Designing a minibinder against a YdhG-like protein

The target was a YdhG-like domain-containing protein from Actinomycetes, and the sequence used may be just one domain of it.

Target sequence: MAPGSVDEYLAGFDPERRAVLEQFRQAVHRAVPGVTETISYGMPTFELDGRRLVHVAGWKKHVAFYPTPGGDPEFERAIDPYRAAKAALHFRYSDPIPLPLVEQIVTLLRERDGADDSS

The starting binder, 63 residues with two helices joined by a loop: SEQEEEDARDDMLEAIEMARLVLAEIIRLIGSGNPEEIDRNMLIILEAQLSIAIRYLRRKAQQ

Here is the predicted structure of the unmutated complex.
Amino acid sequence: MAPGSVDEYLAGFDPERRAVLEQFRQAVHRAVPGVTETISYGMPTFELDGRRLVHVAGWKKHVAFYPTPGGDPEFERAIDPYRAAKAALHFRYSDPIPLPLVEQIVTLLRERDGADDSS
Amino acid sequence: SEQEEEDARDDMLEAIEMARLVLAEIIRLIGSGNPEEIDRNMLIILEAQLSIAIRYLRRKAQQ
């Protein structure tokens, strides 16, 4: 059964994975104050002003982010180790969490969504 | 390594399962007359999951 909230989603994980997912959750909130939480497609979804910015899921061995923003070459190089597909990033639970980079990713997702609509 | 291969296969299976779930939601929305509720991120996630699975299968086919 799909969870009804991010809290319910996280409660379904063992303490180690839950703690990692909580760190990603907090990083999203730090990057975009005022973001709200929901569940879409069975996974945590973070929204601002009625727009979905990012989906965050816990899988067996990693946390996944969907989608990914585009950025300058330096940014693209920074996220390359985590890229699983064009619009998917994977962060293994066993690896150090690059929280500053995660915050940058979310900030760019916010900016890219608005920039795509404006010239 | 056997562990790396097992992890890659698990990643592929998880991606297929998620792709199936997203596709099922798309089908339900169309069938219920609500295609406008299909958003860009839903399609982006579907494509990303299929790409993960296809990459695994292409690597296995090269062996």
């Amino acid at each position: 059964m799909a969870p009804g909230s991010v809290d319910e989603y996280l409660a379904g994980f063992d303490p180690e994975r839950r703690a990692v997912l909580e760190q990603f959750r907090q990083a999203v909130h730090r990057a975009v104050p005022g973001v709200t939480e929901t569940i879409s497609y069975g996974m945590p979804t973070f929204e601002l002003d009625g727009r979905r910015l990012v989906h965050v899921a816990g899988w067996k061995k990693h946390v996944a982010f969907y989608p990914t923003p585009g950025g300058d070459p330096e940014f693209e190089r920074a996220i390359d180790p985590y890229r699983a597909a064009k619009a998917a990033l994977h962060f293994r639970y066993s690896d150090p969490i690059p929280l500053p980079l995660v915050e940058q990713i979310v900030t760019l997702l916010r900016e890219r969504d608005g920039a795509d609509d404006s010239s | 390594s056997e562990q790396e291969e097992e992890d890659a296969r698990d990643d592929m299976l998880e991606a297929i399962e998620m792709a199936r779930l997203v596709l099922a939601e798309i089908i339900r929305l169309i069938g219920s007359g609500n295609p406008e509720e299909i958003d860009r991120n839903m399609l982006i996630i579907l494509e990303a999951q299929l790409s993960i699975a296809i990459r695994y299968l292409r690597r296995k086919a090269q062996q």

The site spanned the target's strands and adjoining loops, with aromatic residues (Y41, W59, Y66), basic residues (R52, K60, K61, R92) and an alanine-rich stretch from A84 to A88. The binder's first helix lay against W59, K60, K61 and Y41, while its second ran from Y41 past Y66 to A84.

All structures and binding changes described here were predicted by computer, not observed in experiments. Each variant was compared with its parent, the best design up to that point, and mutations always refer to the binder.

1. M18W, R40N, I44L and A48F together made the modelled interaction much weaker. The binder's M18 had nestled against the target's Y41, M43 and W59, while the other replaced residues only grazed the surface. The variant could not be placed reliably. Tryptophan and phenylalanine may have been too bulky, but neither was tested alone.

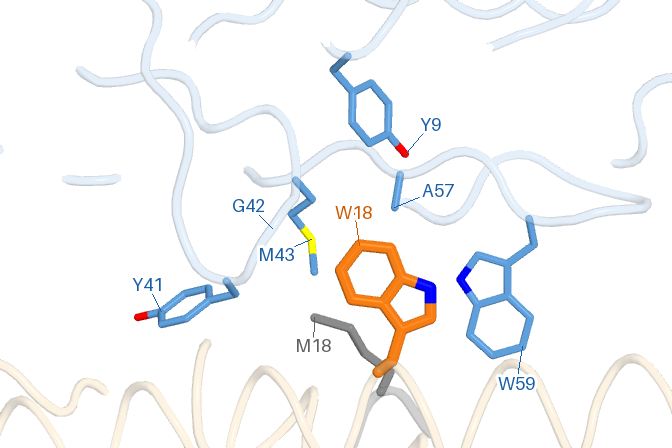
M18W near the target's Y41, M43 and W59, with the old side chain gray, the new one orange and target residues blue. Dashes in these pictures mark polar contacts in a single prediction; only those that persist from model to model count as bonds in the text.

2. With D10A, I44R, I52F and R55S, the modelled interaction again weakened greatly, and no dependable pose emerged. In the parent, D10 had formed a salt bridge with the target's K60, I52 had rested on its A84 and A85, and R55 had hydrogen-bonded to the A84 backbone. Alanine cannot pair with a charge and serine lacks arginine's reach, so both helices may have lost a hold.

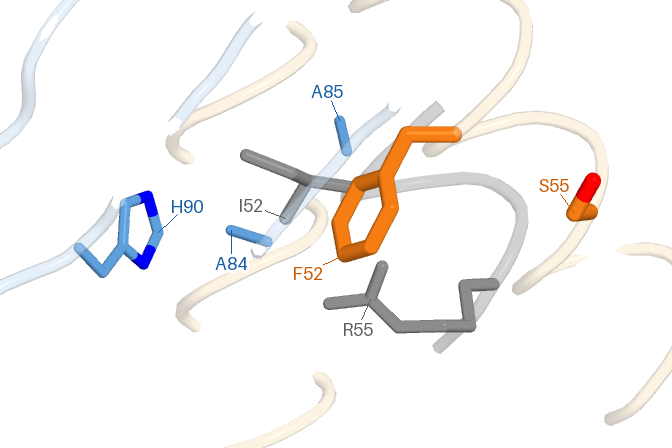
I52F and R55S beside the target's A84, A85 and H90.

3. The combination M42E, I44V and Q49D gave a weaker modelled interaction. The binder's M42 and Q49 had leaned on the target's Y41 and Y66, respectively. Putting charges against these rings may have been costly, though the variant's position was too uncertain to tell.

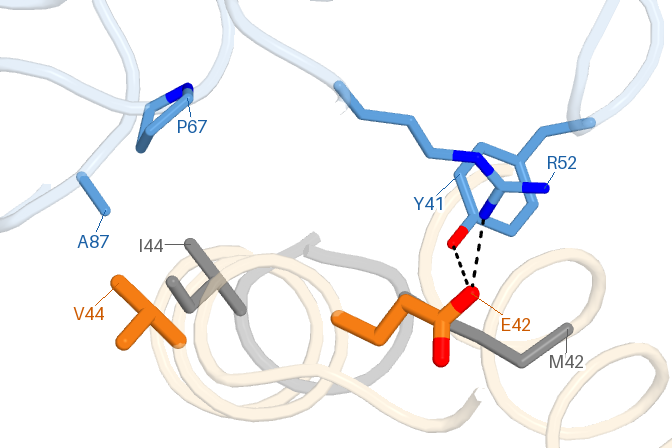
M42E and I44V with the target's Y41, R52, P67 and A87.

4. E14D alone made the modelled interaction stronger. Aspartate kept what glutamate had, packing on the target's W59 and hydrogen-bonding to its K60 backbone. The gains were nearby: the binder's D10 added packing and a salt bridge with the target's K61, and D11 hydrogen-bonded to the target's H62. A side chain shorter by one carbon perhaps let the helix settle more closely. This variant became the parent.

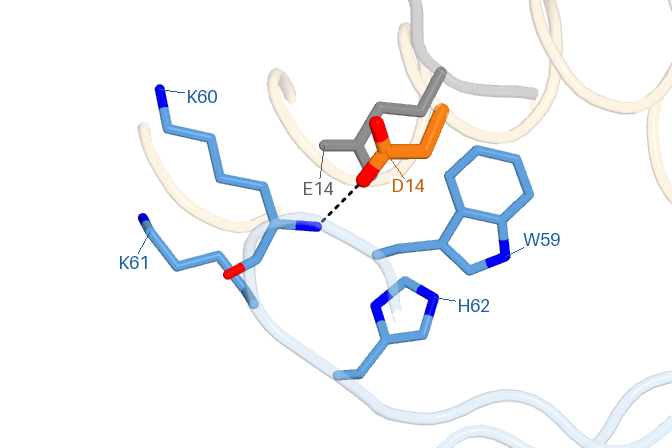
E14D beside the target's W59, K60, K61 and H62.

5. A much weaker modelled interaction followed E6F, I45M and E47R. Methionine at binder position 45 touched the target's Y41 and H55 as well as Y66, while F6 and R47 found no steady partner. The contacts did not explain the drop, although removing acidic residues may have been unfavorable near such a basic site.

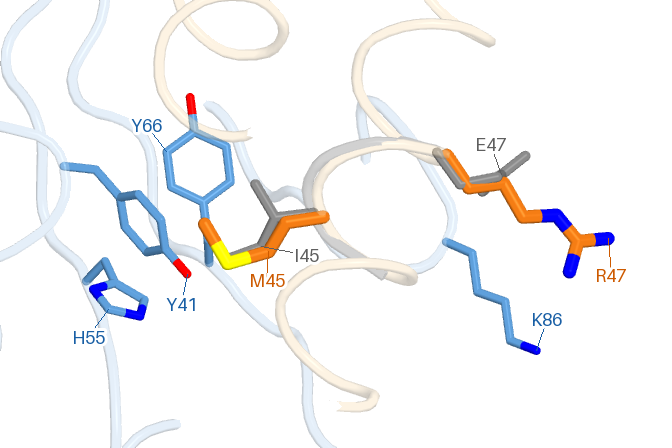
I45M and E47R with the target's Y41, H55, Y66 and K86.

6. D11E, M18Q and R40E weakened the modelled interaction sharply. The binder's D11 had hydrogen-bonded to the target's H62 and paired with its R92, but the longer glutamate turned to H90 instead. Q18 kept the target's M43 and W59 but lost Y66, and position 40 stayed out of contact. The disrupted polar network was a plausible cause, though not an isolated one.

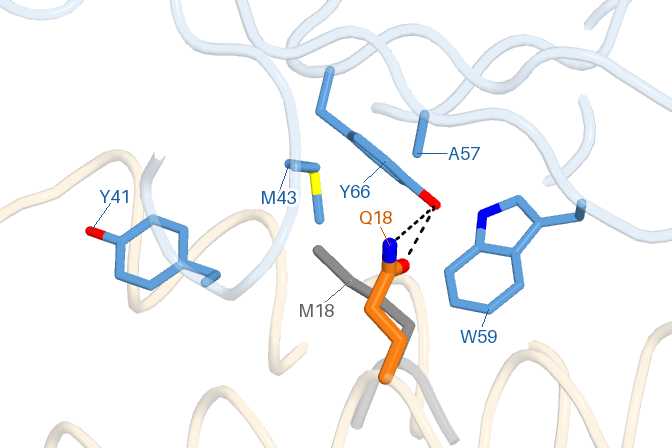
M18Q among the target's Y41, M43, W59 and Y66.

7. For D10E, Q49A and I52P, the modelled interaction was far weaker, with no trustworthy pose. The binder's D10 had engaged the target's K60 and K61, Q49 its Y66, and I52 its A84 and A85. Proline lacks the backbone NH that a helix needs, so it may have distorted the second helix.

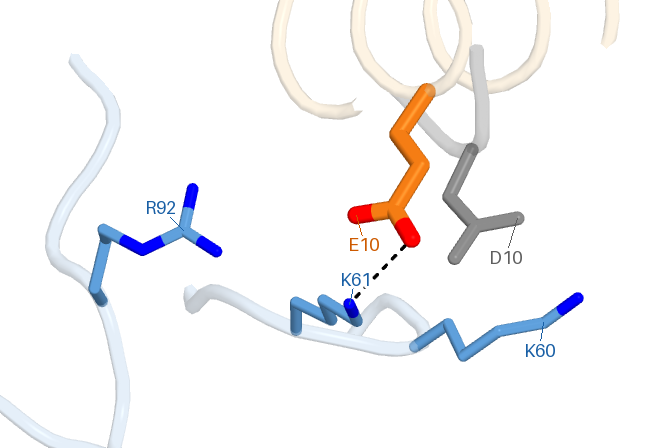
D10E near the target's K60, K61 and R92.

8. R40K, I44L and A48L also left the modelled interaction much weaker and the binder's placement unresolved. The first two were conservative changes at positions with little or no contact. The binder's A48, however, had sat against the target's A87, where leucine may not have fitted, like phenylalanine before it.

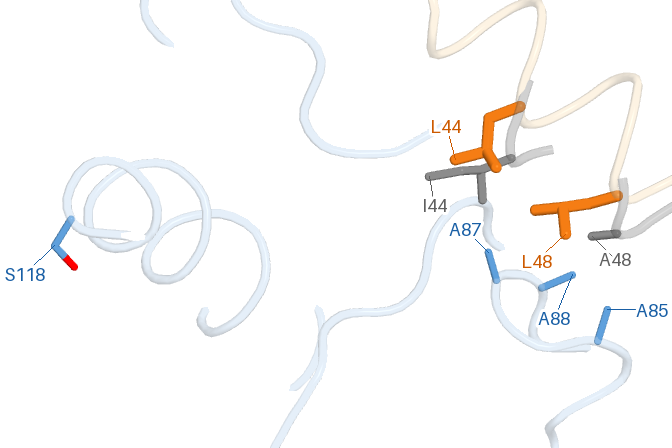
A48L and I44L facing the target's A85, A87 and A88.

9. The modelled interaction grew stronger with E36S, Q49N and S51E. Where the binder's Q49 had only packed on the target's Y66, the shorter N49 also hydrogen-bonded to it. E51 reached the target's A85 and the K86 backbone, which serine had not, while position 36 remained out of contact. All three mutations were carried forward.

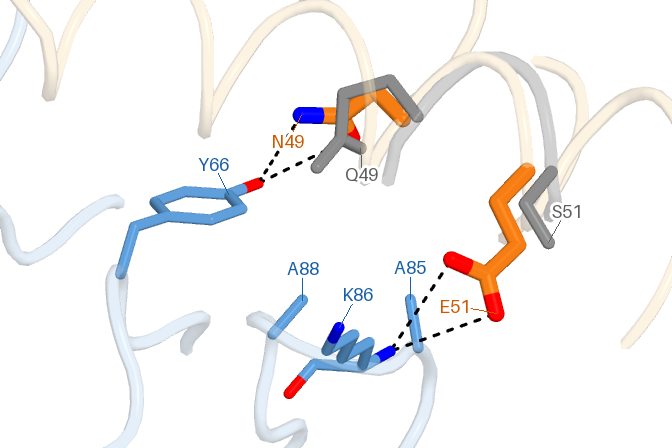
Q49N and S51E beside the target's Y66, A85 and K86.

10. The reversion E51S left the modelled interaction essentially unchanged. Serine gave up the contacts with the target's A85 and K86, so these apparently contributed little. The preceding gain therefore more likely came from Q49N or E36S. The parent, with E51, was kept.

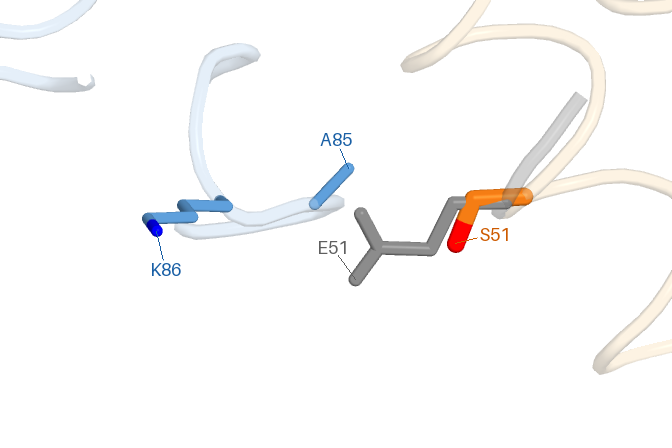
E51S next to the target's A85 and K86.

11. D10E, D11S and D14F made the modelled interaction far weaker. The binder's E10 merely packed on the target's K60, without the salt bridges to K60 and K61. S11 retained the hydrogen bond to the target's H62 but not the pairing with R92. F14 still touched the target's W59 but lost the bond to its K60 backbone. Together these losses suggested that the short carboxylates were important as a group.

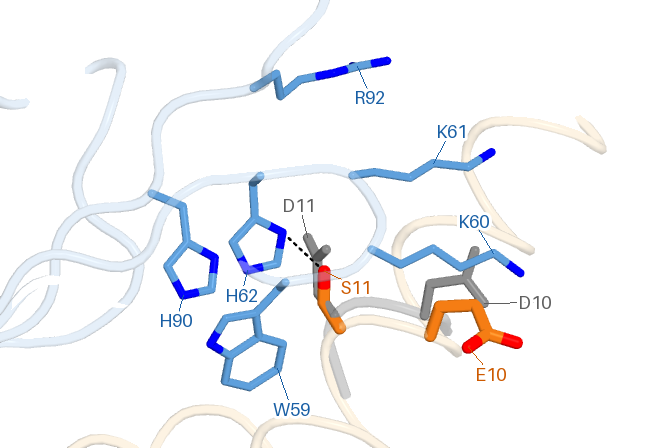
D11S and D10E near the target's K60, K61, H62 and R92.

12. Combining D10E, D39G and M42E greatly weakened the modelled interaction. The binder's E10 held the target's K60 but lost K61. G39 gave up aspartate's hydrogen bond to the target's Y41 and salt bridge with its R52. E42 took over both, evidently without making up for the losses.

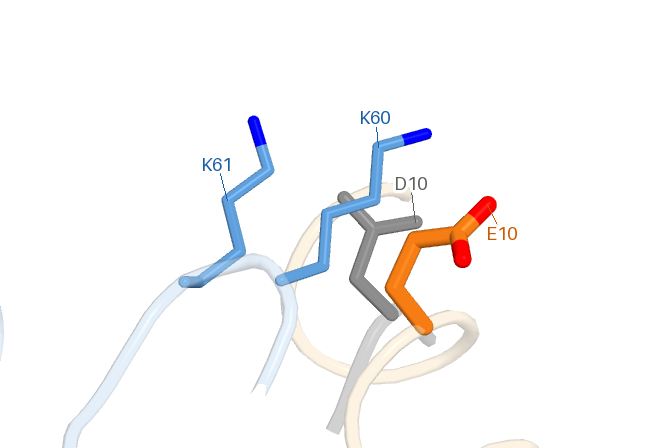
D10E beside the target's K60 and K61.

13. Q3F, D10A, N41H and N49Y produced a much weaker modelled interaction. The binder's H41 packed more widely but lost asparagine's hydrogen bond to the target's R52 backbone. Y49 touched the target's W59 and Y66 without bonding to Y66, A10 released both target lysines, and F3 had no steady contact. Extra packing seemed a poor exchange for specific polar pairs.

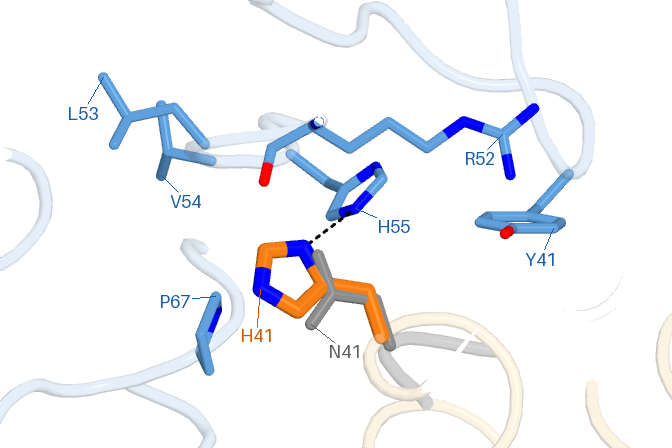
N41H with the target's R52, L53, H55 and P67.

14. On its own, N49M weakened the modelled interaction. Methionine still packed on the target's Y66, but the hydrogen bond disappeared, along with a few contacts elsewhere. This supported the idea that a small amide suited the tyrosine better than a longer nonpolar chain did.

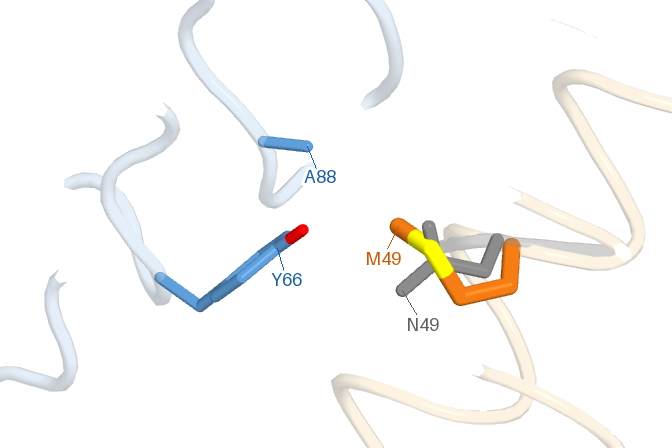
N49M near the target's Y66 and A88.

15. Under D14F, I45A and E51P, the modelled interaction became far weaker, and no reliable complex was obtained. The binder's I45 had packed among the target's Y41, M43, H55 and Y66, a space alanine could hardly fill. Phenylalanine could not replace the side-chain hydrogen bonding of D14, and proline again threatened the helix.

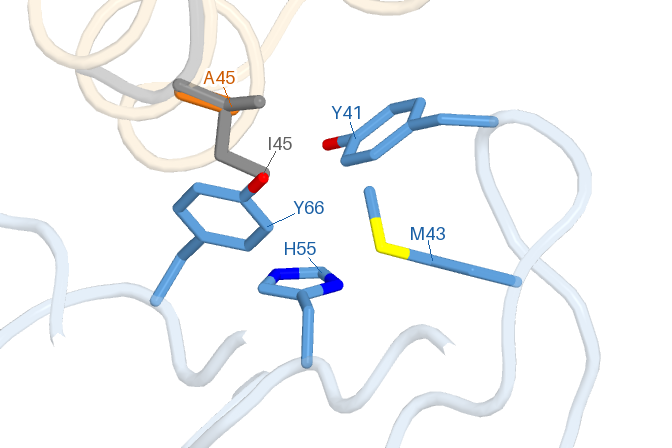
I45A, with the variant laid onto the parent's pose, among the target's Y41, M43, H55 and Y66.

16. M18Q, L21R, A53V and Q62A strengthened the modelled interaction. The binder's Q18 kept the target's W59 but lost M43, while R21 reached W59, which leucine had not. V53 and A62 stayed off the interface. Arginine can lie favorably against a tryptophan ring, making L21R a plausible contributor, though it was not isolated. M18Q had also appeared in the much weaker variant 6, so its own effect was unclear. This variant became the parent.

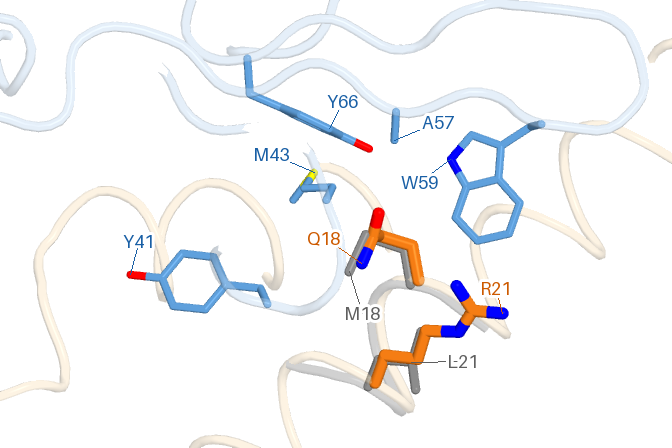
M18Q and L21R near the target's M43, W59 and Y66.

17. After D7E, M42W, I52M and R55F, the modelled interaction was much weaker. The binder's E7 switched its salt bridge from the target's K61 to R92, and W42 added a hydrogen bond to the target's Y41. M52 traded the target's A85 for H90, while F55 lost the bond to the A84 backbone. The second helix may have lost its grip on the alanine-rich loop.

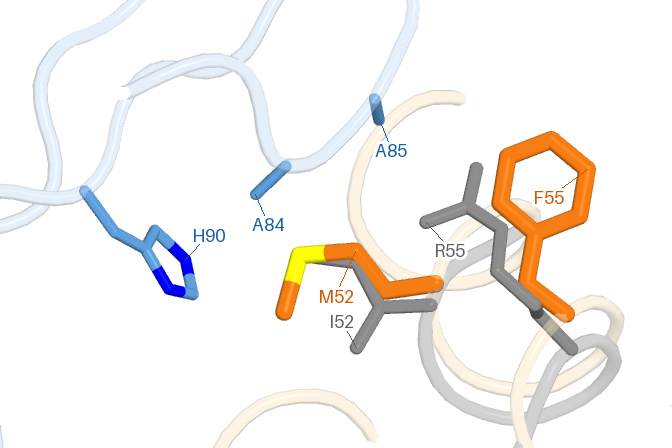
I52M and R55F beside the target's A84, A85 and H90.

18. E6D, M42W and A48S yielded a weaker modelled interaction. The binder's W42 again both packed on and hydrogen-bonded to the target's Y41, while positions 6 and 48 only brushed the target before and after. The contacts offered no clear reason for the decline.

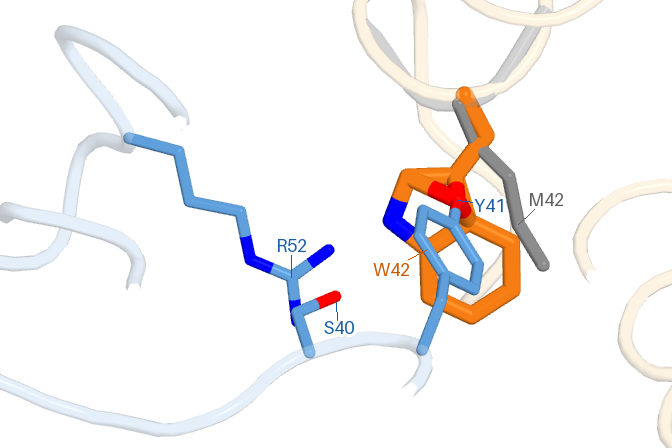
M42W with the target's S40, Y41 and R52.

19. The single mutation D39Y made the modelled interaction weaker. Tyrosine packed on the target's R52, but aspartate's salt bridge with R52 and hydrogen bond to Y41 were both gone. The binder's loop apparently needed the carboxylate more than added bulk.

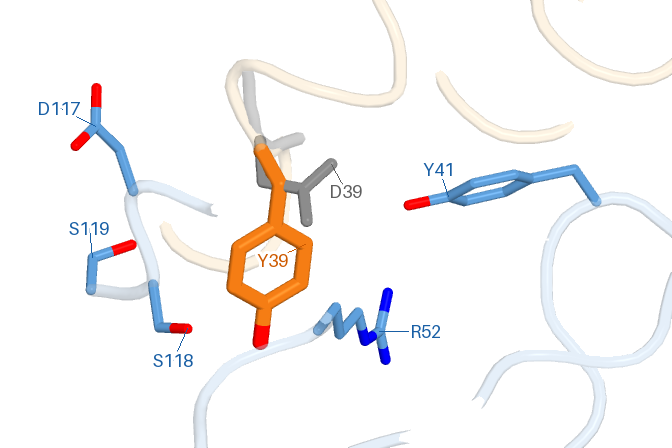
D39Y near the target's Y41, R52 and D117.

The best design overall was variant 16, with a confidently predicted interface and a far stronger modelled interaction than the starting binder. It carried E14D, M18Q, L21R, E36S, Q49N, S51E, A53V and Q62A.

Final sequence: SEQEEEDARDDMLDAIEQARRVLAEIIRLIGSGNPSEIDRNMLIILEANLEIVIRYLRRKAAQ

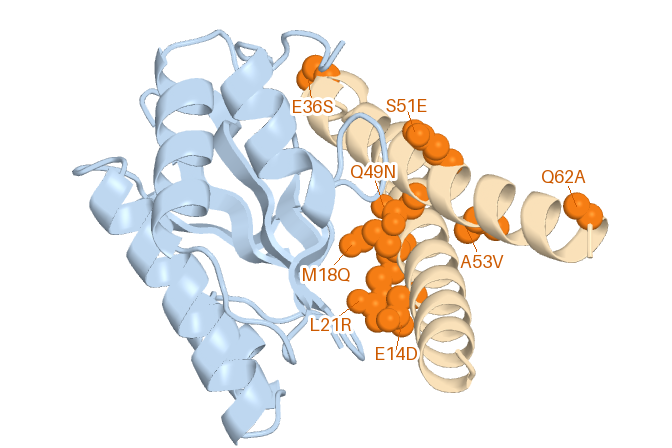
The final complex, with the target pale blue, the binder pale orange and side chains that differ from the start as orange spheres.

For this target, the predictions favored short acidic side chains at binder positions 7, 10, 11 and 14, facing the target's K60, K61, H62 and R92, with Q18 and R21 against its W59. They also favored D39 for the target's Y41 and R52, and N49 for its Y66. Single mutations directly supported the choices at 14, 39 and 49, and showed 51 to be tolerant.

With less direct support, the predictions favored keeping the binder's N41 against the target's R52 backbone and H55, hydrophobic M42 and I45 around its Y41 and Y66, and I52 and R55 on its alanine-rich loop. Changes to avoid, judging mostly from combined mutations, were lengthening the first helix's aspartates, adding bulk at position 48, placing proline in the second helix, and trading salt bridges or hydrogen bonds for packing alone.